# Redesigning a nanobody against SH3 and cysteine-rich domain-containing protein 3-like

The target was SH3 and cysteine-rich domain-containing protein 3-like, from Gnathostomata.

Target sequence, possibly a single domain: GPQCSSPPPLFRQGKIGEKIGYFPPNFIIRVRAGERVHKVTRSFVGNREIGQITLKKDQIVVQKGEEVNGYVKVYTGRKVGLFPVGFLQEI

Starting nanobody, numbered sequentially rather than by an antibody scheme: QVQLQESGGGLVQAGGSLRLSCAASGSTISGYQMGWYRQAPGKQRELVAVIVESGTSYADSVKGRFTISRDNAKNTVYLQMDSLRPEDTAVYYCNAVNLENEDLDYWGQGTQVTVSS

Predicted starting complex, target first:
């Protein structure tokens, strides 16, 4: 389900459209048209000094930009960072 | 805690192969995120390969040429490097992070890999 609103980090469901369930704001991710959504398939602890983000298995993220050298920039609704592509699965 | 010792670096001609080893002591690595990073002079340290359980991820620049693996019985992680290129020249560092309870990284001292043309 995929619908998000502009100002807050709402999980409009990627494609949820009409019905946004009641969610705490920190679980809502805005997904704009054309943006790719991934599920984290493996937990990974990132090195913040080189811009990597720590994520846990099963988290949902939005890809922000293209893959570069095995990473993608991802957005969690709160944080942005680089994450290994091998630990993501597009959904 | 965890101590990491890299070995297997050296001078090799382009097109050649090397196998790096990272022997861990102080704790078993079976529950750890293990990775190889590299740093060339004047550049930022970058991830080369990472392994979590059986899942792996690689930098695009090494996909198809490098393979990370682990042998939990020997408490060791490997980086097989094939079809080496001059741009692979760097100090290679082994990294370990406990996924369950610890934010602190453990790093080896590094091993130099030099690829001549």
């Amino acid at each position: 389900g995929p619908q998000c609103s502009s100002p807050p980090p709402l999980f409009r469901q990627g494609k949820i459209g009409e019905k946004i369930g009641y969610f705490p704001p920190n679980f809502i991710i805005r997904v704009r048209a054309g943006e790719r959504v991934h599920k984290v398939t493996r937990s990974f602890v990132g090195n913040r000094e080189i811009g990597q983000i720590t994520l846990k298995k099963d988290q949902i993220v939005v890809q922000k930009g293209e893959e570069v050298n095995g990473y993608v920039k991802v957005y969690t609704g709160r944080k942005v960072g680089l994450f290994p592509v091998g630990f993501l699965q597009e959904i | 805690q965890v101590q990491l010792q890299e070995s297997g670096g050296g001078l090799v001609q382009a097109g050649g192969s090397l196998r790096l080893s990272c022997a861990a002591s102080g704790s078993t690595i079976s529950g750890y995120q293990m990775g190889w990073y590299r740093q060339a002079p004047g550049k930022q340290r970058e991830l080369v390969a990472v392994i979590v359980e059986s899942g792996t991820s690689y930098a695009d620049s090494v996909k198809g040429r490098f393979t990370i693996s682990r042998d939990n019985a020997k408490n060791t992680v490997y980086l097989q490097m094939d079809s080496l290129r001059p741009e692979d020249t760097a100090v290679y560092y082994c990294n370990a992070v406990n996924l369950e309870n610890e934010d602190l990284d453990y790093w080896g001292q590094g091993t130099q890999v030099t690829v001549s043309s």

Every structure and binding effect described here was predicted, and none was measured.

## The CDR loops

The first step changed V to D at position 52, in the binder's CDR2. Introduced into this binder, the substitution was a large setback for predicted binding. Valine had rested against the target's R42 and F87, its backbone hydrogen-bonded to R42. With aspartate, the binder could not be placed reliably. An acid beside an arginine may sound attractive, but this spot probably needed valine's nonpolar shape.

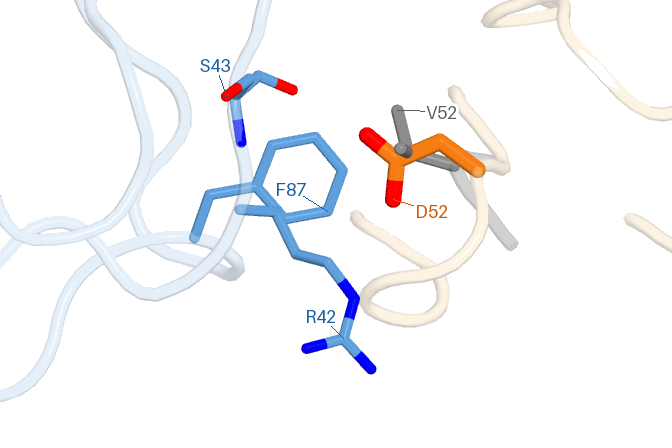
V to D at position 52, laid onto the earlier pose, with the old side chain gray, the new one orange and the target's R42, S43 and F87 blue. Here and below, any dashes link polar atoms that lie close in one sampled model; some don't hold up in repeat predictions, and the text doesn't count them.

Next came Q to A at position 33, in CDR1. Of the two, the variant and the baseline (the best design so far), the baseline was predicted to bind far better. Glutamine had lain against the target's F44 and V45 and hydrogen-bonded to the V45 backbone. Alanine gave no dependable pose, plausibly because it lacked both the reach and the amide.

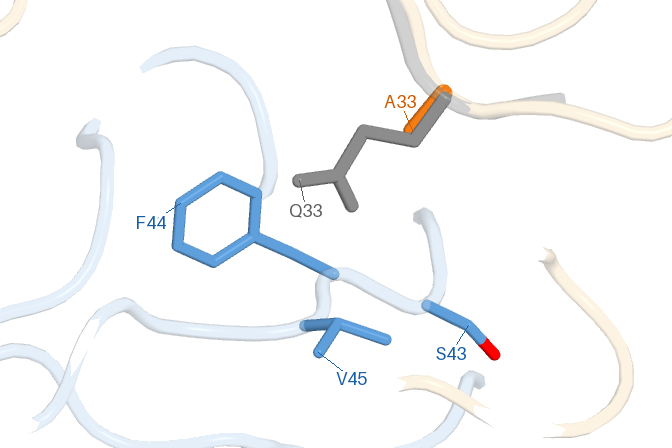
Q to A at position 33, laid onto the earlier pose, with the target's S43, F44 and V45.

Now take G to D at position 55, in CDR2. With the binder carrying it, affinity was predicted to rise. Glycine had only grazed the target's R42 and F87. Aspartate leaned on both and formed a salt bridge with R42, which apparently outweighed the loss of a hydrogen bond from the binder's S54 to that arginine. D55 joined the baseline.

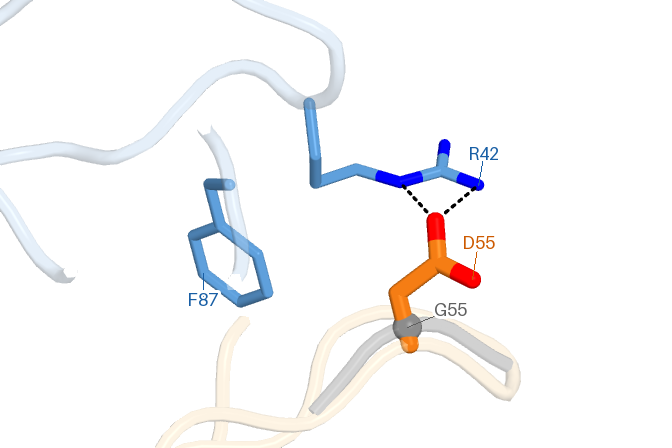
G to D at position 55, with the target's R42 and F87.

The variant with L to P at position 99, in CDR3, showed better predicted binding. The contacts did not explain why. Leucine had brushed the target's V45, proline made no lasting contact, and the binder's D60 stopped resting on the target's N69. Proline restricts the backbone, so perhaps it steadied the loop. P99 was carried forward.

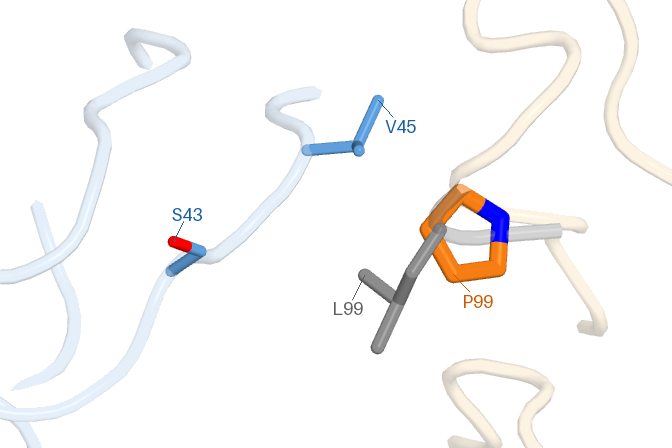
L to P at position 99, with the target's S43 and V45.

## Around the target's F44 and F87

Introduced into CDR2, S to D at position 57 was a major setback for computed binding. Serine had sat against the target's G86 and F87, hydrogen-bonding to the G86 backbone. Aspartate left no trustworthy pose. A larger, charged group may have been hard to accommodate so near the target's main chain.

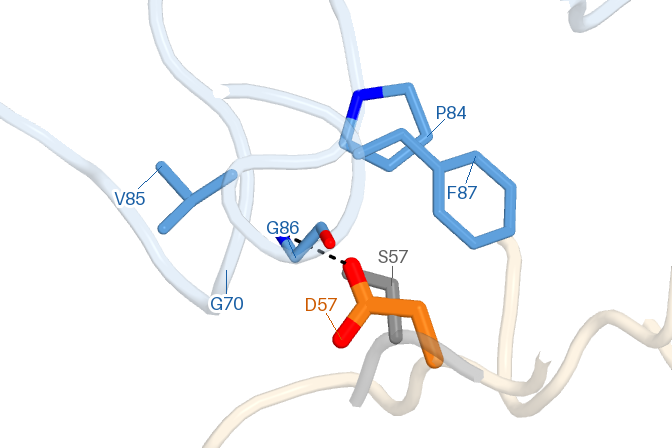
S to D at position 57, with the target's G70 and P84 through F87.

The next step was V to M at position 50, also in CDR2. Between baseline and variant, the better predicted binder was the baseline, by a wide margin. Valine had nestled among the target's F44, P84 and F87, whereas methionine yielded no convincing complex. Both are hydrophobic, so the longer side chain was probably the wrong shape for this patch.

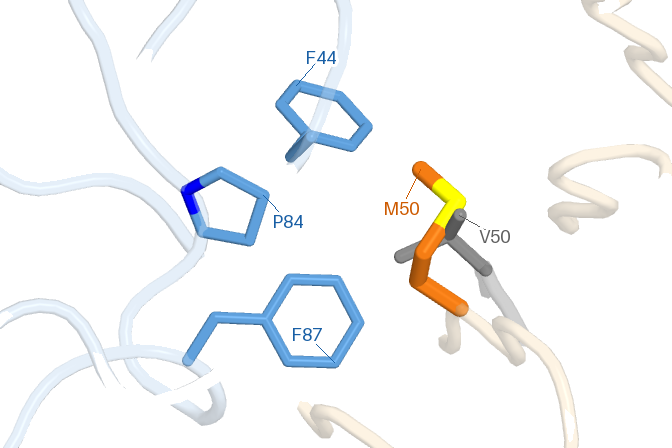
V to M at position 50, with the target's F44, P84 and F87.

What about V to T at position 52? With that substitution, affinity was expected to fall sharply. Threonine still met the target's R42 and F87, and the binder's D60 regained its contact with the target's N69. But the binder's V50, D55 and S57 lost their packing against the target's P84, F87 and G86, respectively. Threonine is nearly valine's shape, which suggested that the hydroxyl itself was unwelcome.

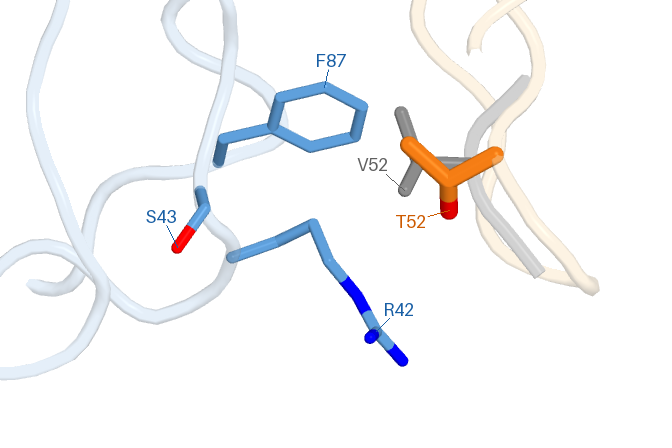
V to T at position 52, with the target's R42, S43 and F87.

The variant with Q to M at position 33 showed far poorer predicted binding. Where glutamine had engaged the target's F44 and V45, methionine gave no reliable placement. It has comparable reach but cannot donate a hydrogen bond, so the amide's link to the V45 backbone seemed important.

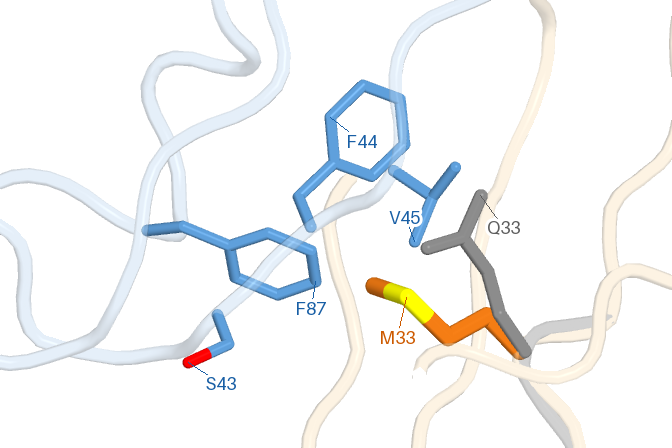
Q to M at position 33, laid onto the earlier pose, with the target's S43, F44, V45 and F87.

## From CDR3 across to CDR2

Introduced into CDR3, D to N at position 105 was an improvement for predicted binding. Aspartate had hardly reached the target's N47. Asparagine hydrogen-bonded to it, and the binder's framework W107 settled against the target's I50. An amide can donate as well as accept hydrogen bonds, which may have made it the better partner for N47. N105 entered the baseline.

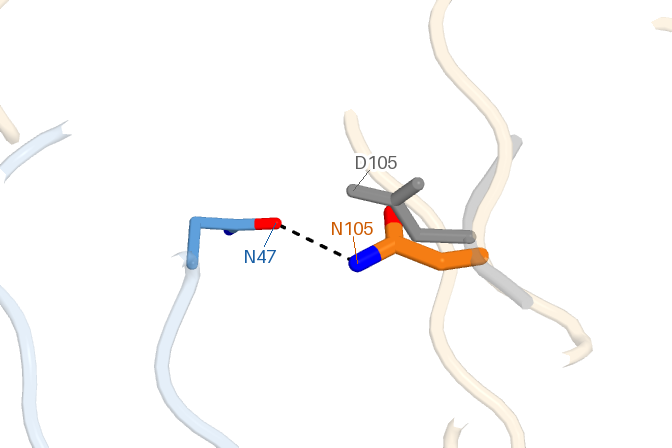
D to N at position 105, with the target's N47.

Then came V to A at position 50. Of baseline and variant, the baseline was much the stronger binder in the prediction. Valine's contacts with the target's F44, P84 and F87 gave way to a faint touch on its I28. The pose shifted, and the binder's D55 no longer lay against the target's R42. Alanine seemed too small for a space where methionine had seemed too long.

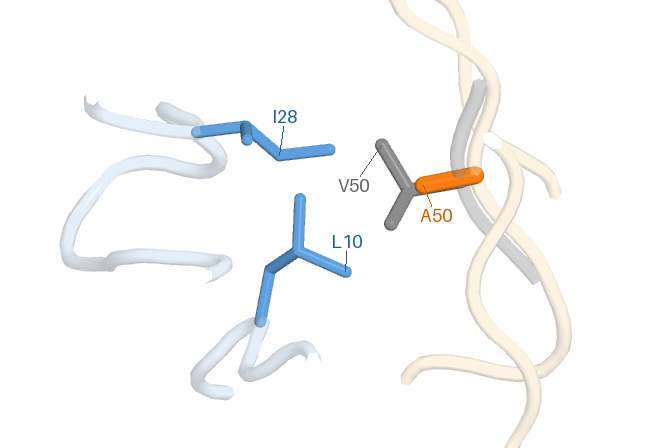
V to A at position 50, with the old binder laid onto the new pose, and the target's L10 and I28.

With the binder carrying V to L at position 52, affinity was predicted to drop steeply. Valine had pressed on the target's R42 and F87, but leucine merely skimmed R42. The binder's D55 lost its packing on both, and its V50 parted from the target's P84. Evidently being hydrophobic was not enough, and leucine's extra length and different branching may have disturbed its neighbours.

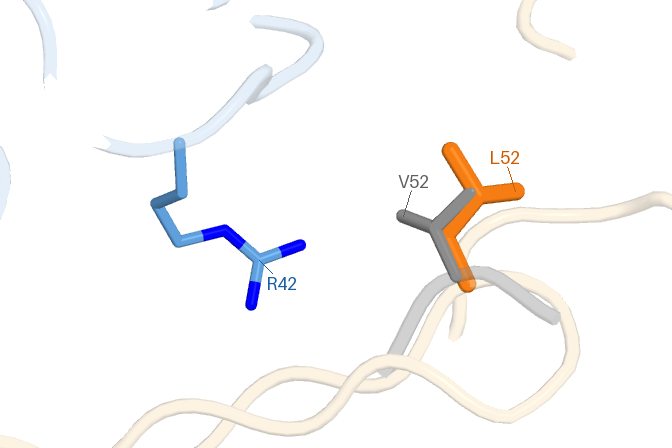
V to L at position 52, with the old binder laid onto the new pose, and the target's R42.

The variant with S to N at position 57 showed much weaker modelled binding. In this baseline, serine hydrogen-bonded to the target's backbone at V85 and G86. Asparagine bonded to the backbone at G70 and G86, and its packing moved from G86 and F87 to P84 and F87.

Elsewhere, the binder's Q44 and L47 gained contacts with the target's I50 and F44, respectively, and its D60 gained a backbone hydrogen bond to the target's N69. Yet the binder's V50 came off the target's P84, and its W107 came off the target's I50. The new contacts apparently did not repay the displaced ones.

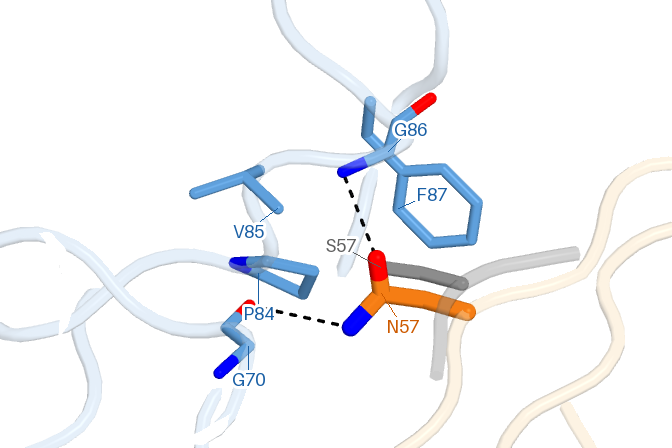
S to N at position 57, with the target's G70 and P84 through F87.

Placed in the baseline, S to Q at position 57 was a severe setback for predicted binding. Glutamine took the same target partners as asparagine, bonding to the G70 and G86 backbone and resting on P84 and F87. The binder's V50 and W107 again lost the target's P84 and I50. Since neutral amides had fared badly along with aspartate, size looked a likelier common cause than charge.

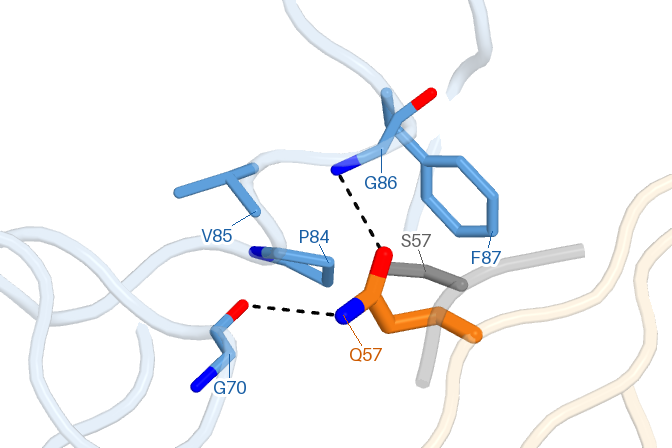
S to Q at position 57, with the target's G70 and P84 through F87.

## Beside the target's V45 and F87

Consider P to F at position 99. Of the two designs, the better predicted binder was the baseline. Both residues only brushed the target's V45, so their direct contacts offered no explanation, although the binder's D55 did slip off the target's F87. The result fitted the idea that proline helped through loop shape.

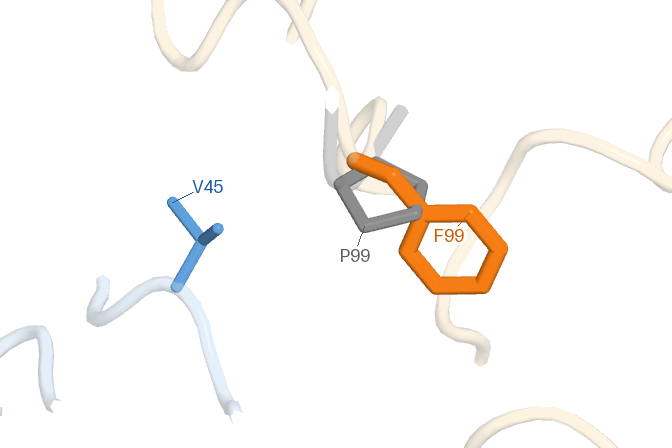
P to F at position 99, with the target's V45.

And T to V at position 56, in CDR2? With this substitution, affinity was expected to hold about steady. Either residue made only glancing contact with the target's G86 and F87, so trading a hydroxyl for a methyl probably changed little that the target could sense. The baseline kept T56.

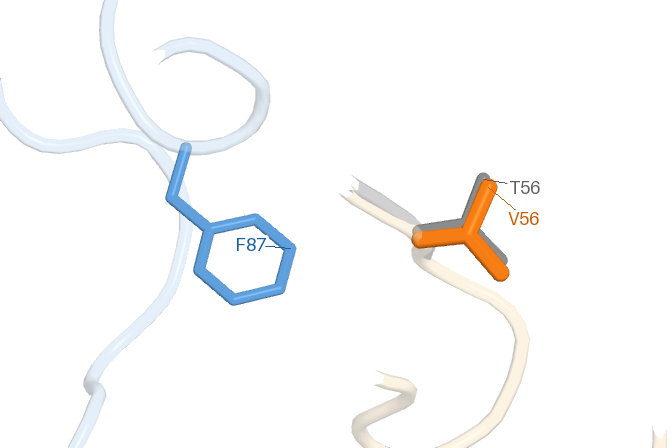
T to V at position 56, with the target's F87.

The variant with V to I at position 52 showed far poorer computed binding. Isoleucine kept the target's R42 and F87 and also reached F44. The binder's L47 and S61 gained backbone hydrogen bonds to the target's Y71 and N69, respectively, and its D60 leaned on that same N69.

However, the binder's D55 lost the target's F87, its S57 lost the bond to the target's V85 backbone, and its W107 lost the target's I50. Even a single added carbon, it seemed, could alter how the binder sat.

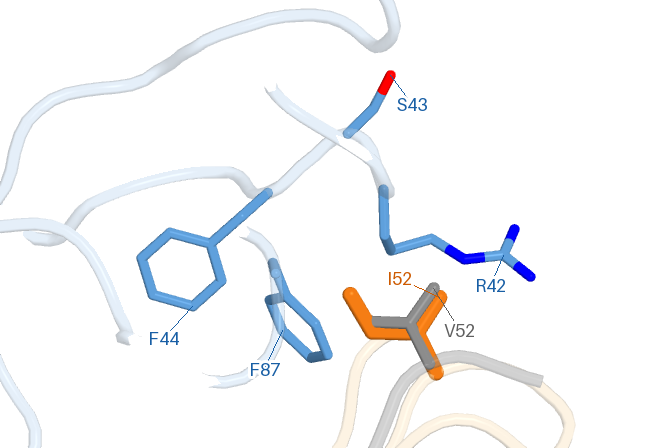
V to I at position 52, with the target's R42, S43, F44 and F87.

Introduced into CDR1, Q to D at position 33 was a large setback for predicted binding. Glutamine's hold on the target's F44 and V45 gave way to a complex that could not be modelled with confidence. Aspartate is polar, but it is shorter and lacks a side-chain donor, so it presumably could not reproduce the bond to the V45 backbone.

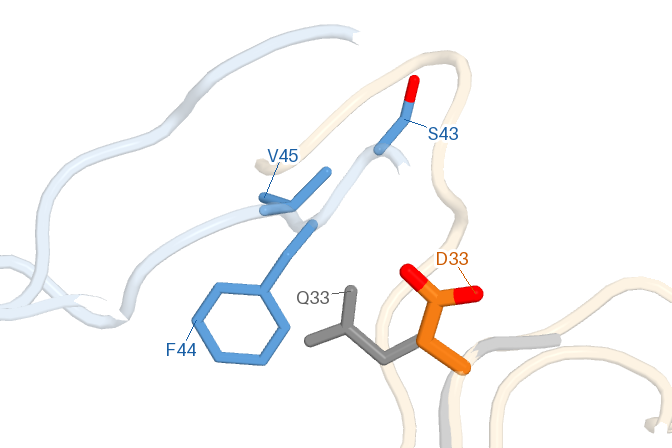
Q to D at position 33, laid onto the earlier pose, with the target's S43, F44 and V45.

## The whole interface

The best design overall carried G to D at position 55, L to P at position 99 and D to N at position 105. It was predicted to bind far better than the starting nanobody, and its interface was modelled with confidence.

Final sequence: QVQLQESGGGLVQAGGSLRLSCAASGSTISGYQMGWYRQAPGKQRELVAVIVESDTSYADSVKGRFTISRDNAKNTVYLQMDSLRPEDTAVYYCNAVNPENEDLNYWGQGTQVTVSS

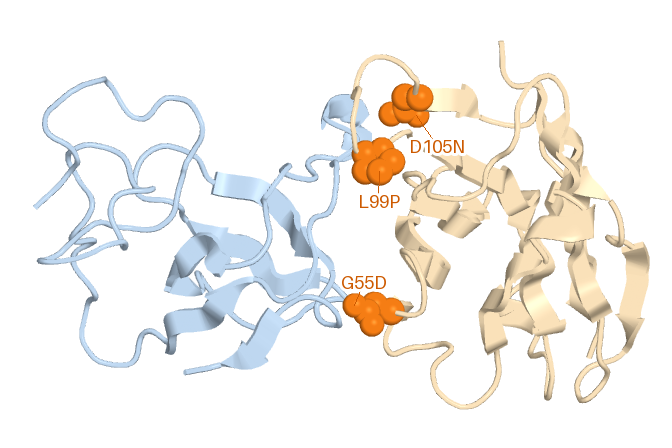
The whole final complex, with the target pale blue, the binder pale orange and the side chains that differ from the start as orange spheres.

So what did this target want? The predictions favored a close fit around its F44 and F87, carried by binder positions 33, 50, 52 and 57. That meant glutamine at 33, reaching the target's V45 backbone, compact nonpolar valines at 50 and 52, and a small serine at 57, bonding to the target's V85 and G86 backbone.

Around that core, they favored aspartate at 55 to pair with the target's R42, a neutral amide at 105 for the target's N47, and proline at 99, perhaps for loop shape. Position 56 accepted threonine or valine. The final model also had the binder's E53 paired with the target's R42, and its Y37 and W107 against the target's I50, though those positions were never varied.

What the predictions disfavored was replacing the amide at 33, lengthening or shortening the side chain at 50, adding bulk or polarity at 52, enlarging 57, and exchanging proline for phenylalanine at 99. They favored leaving the snug core alone and changing residues that had scarcely reached the target.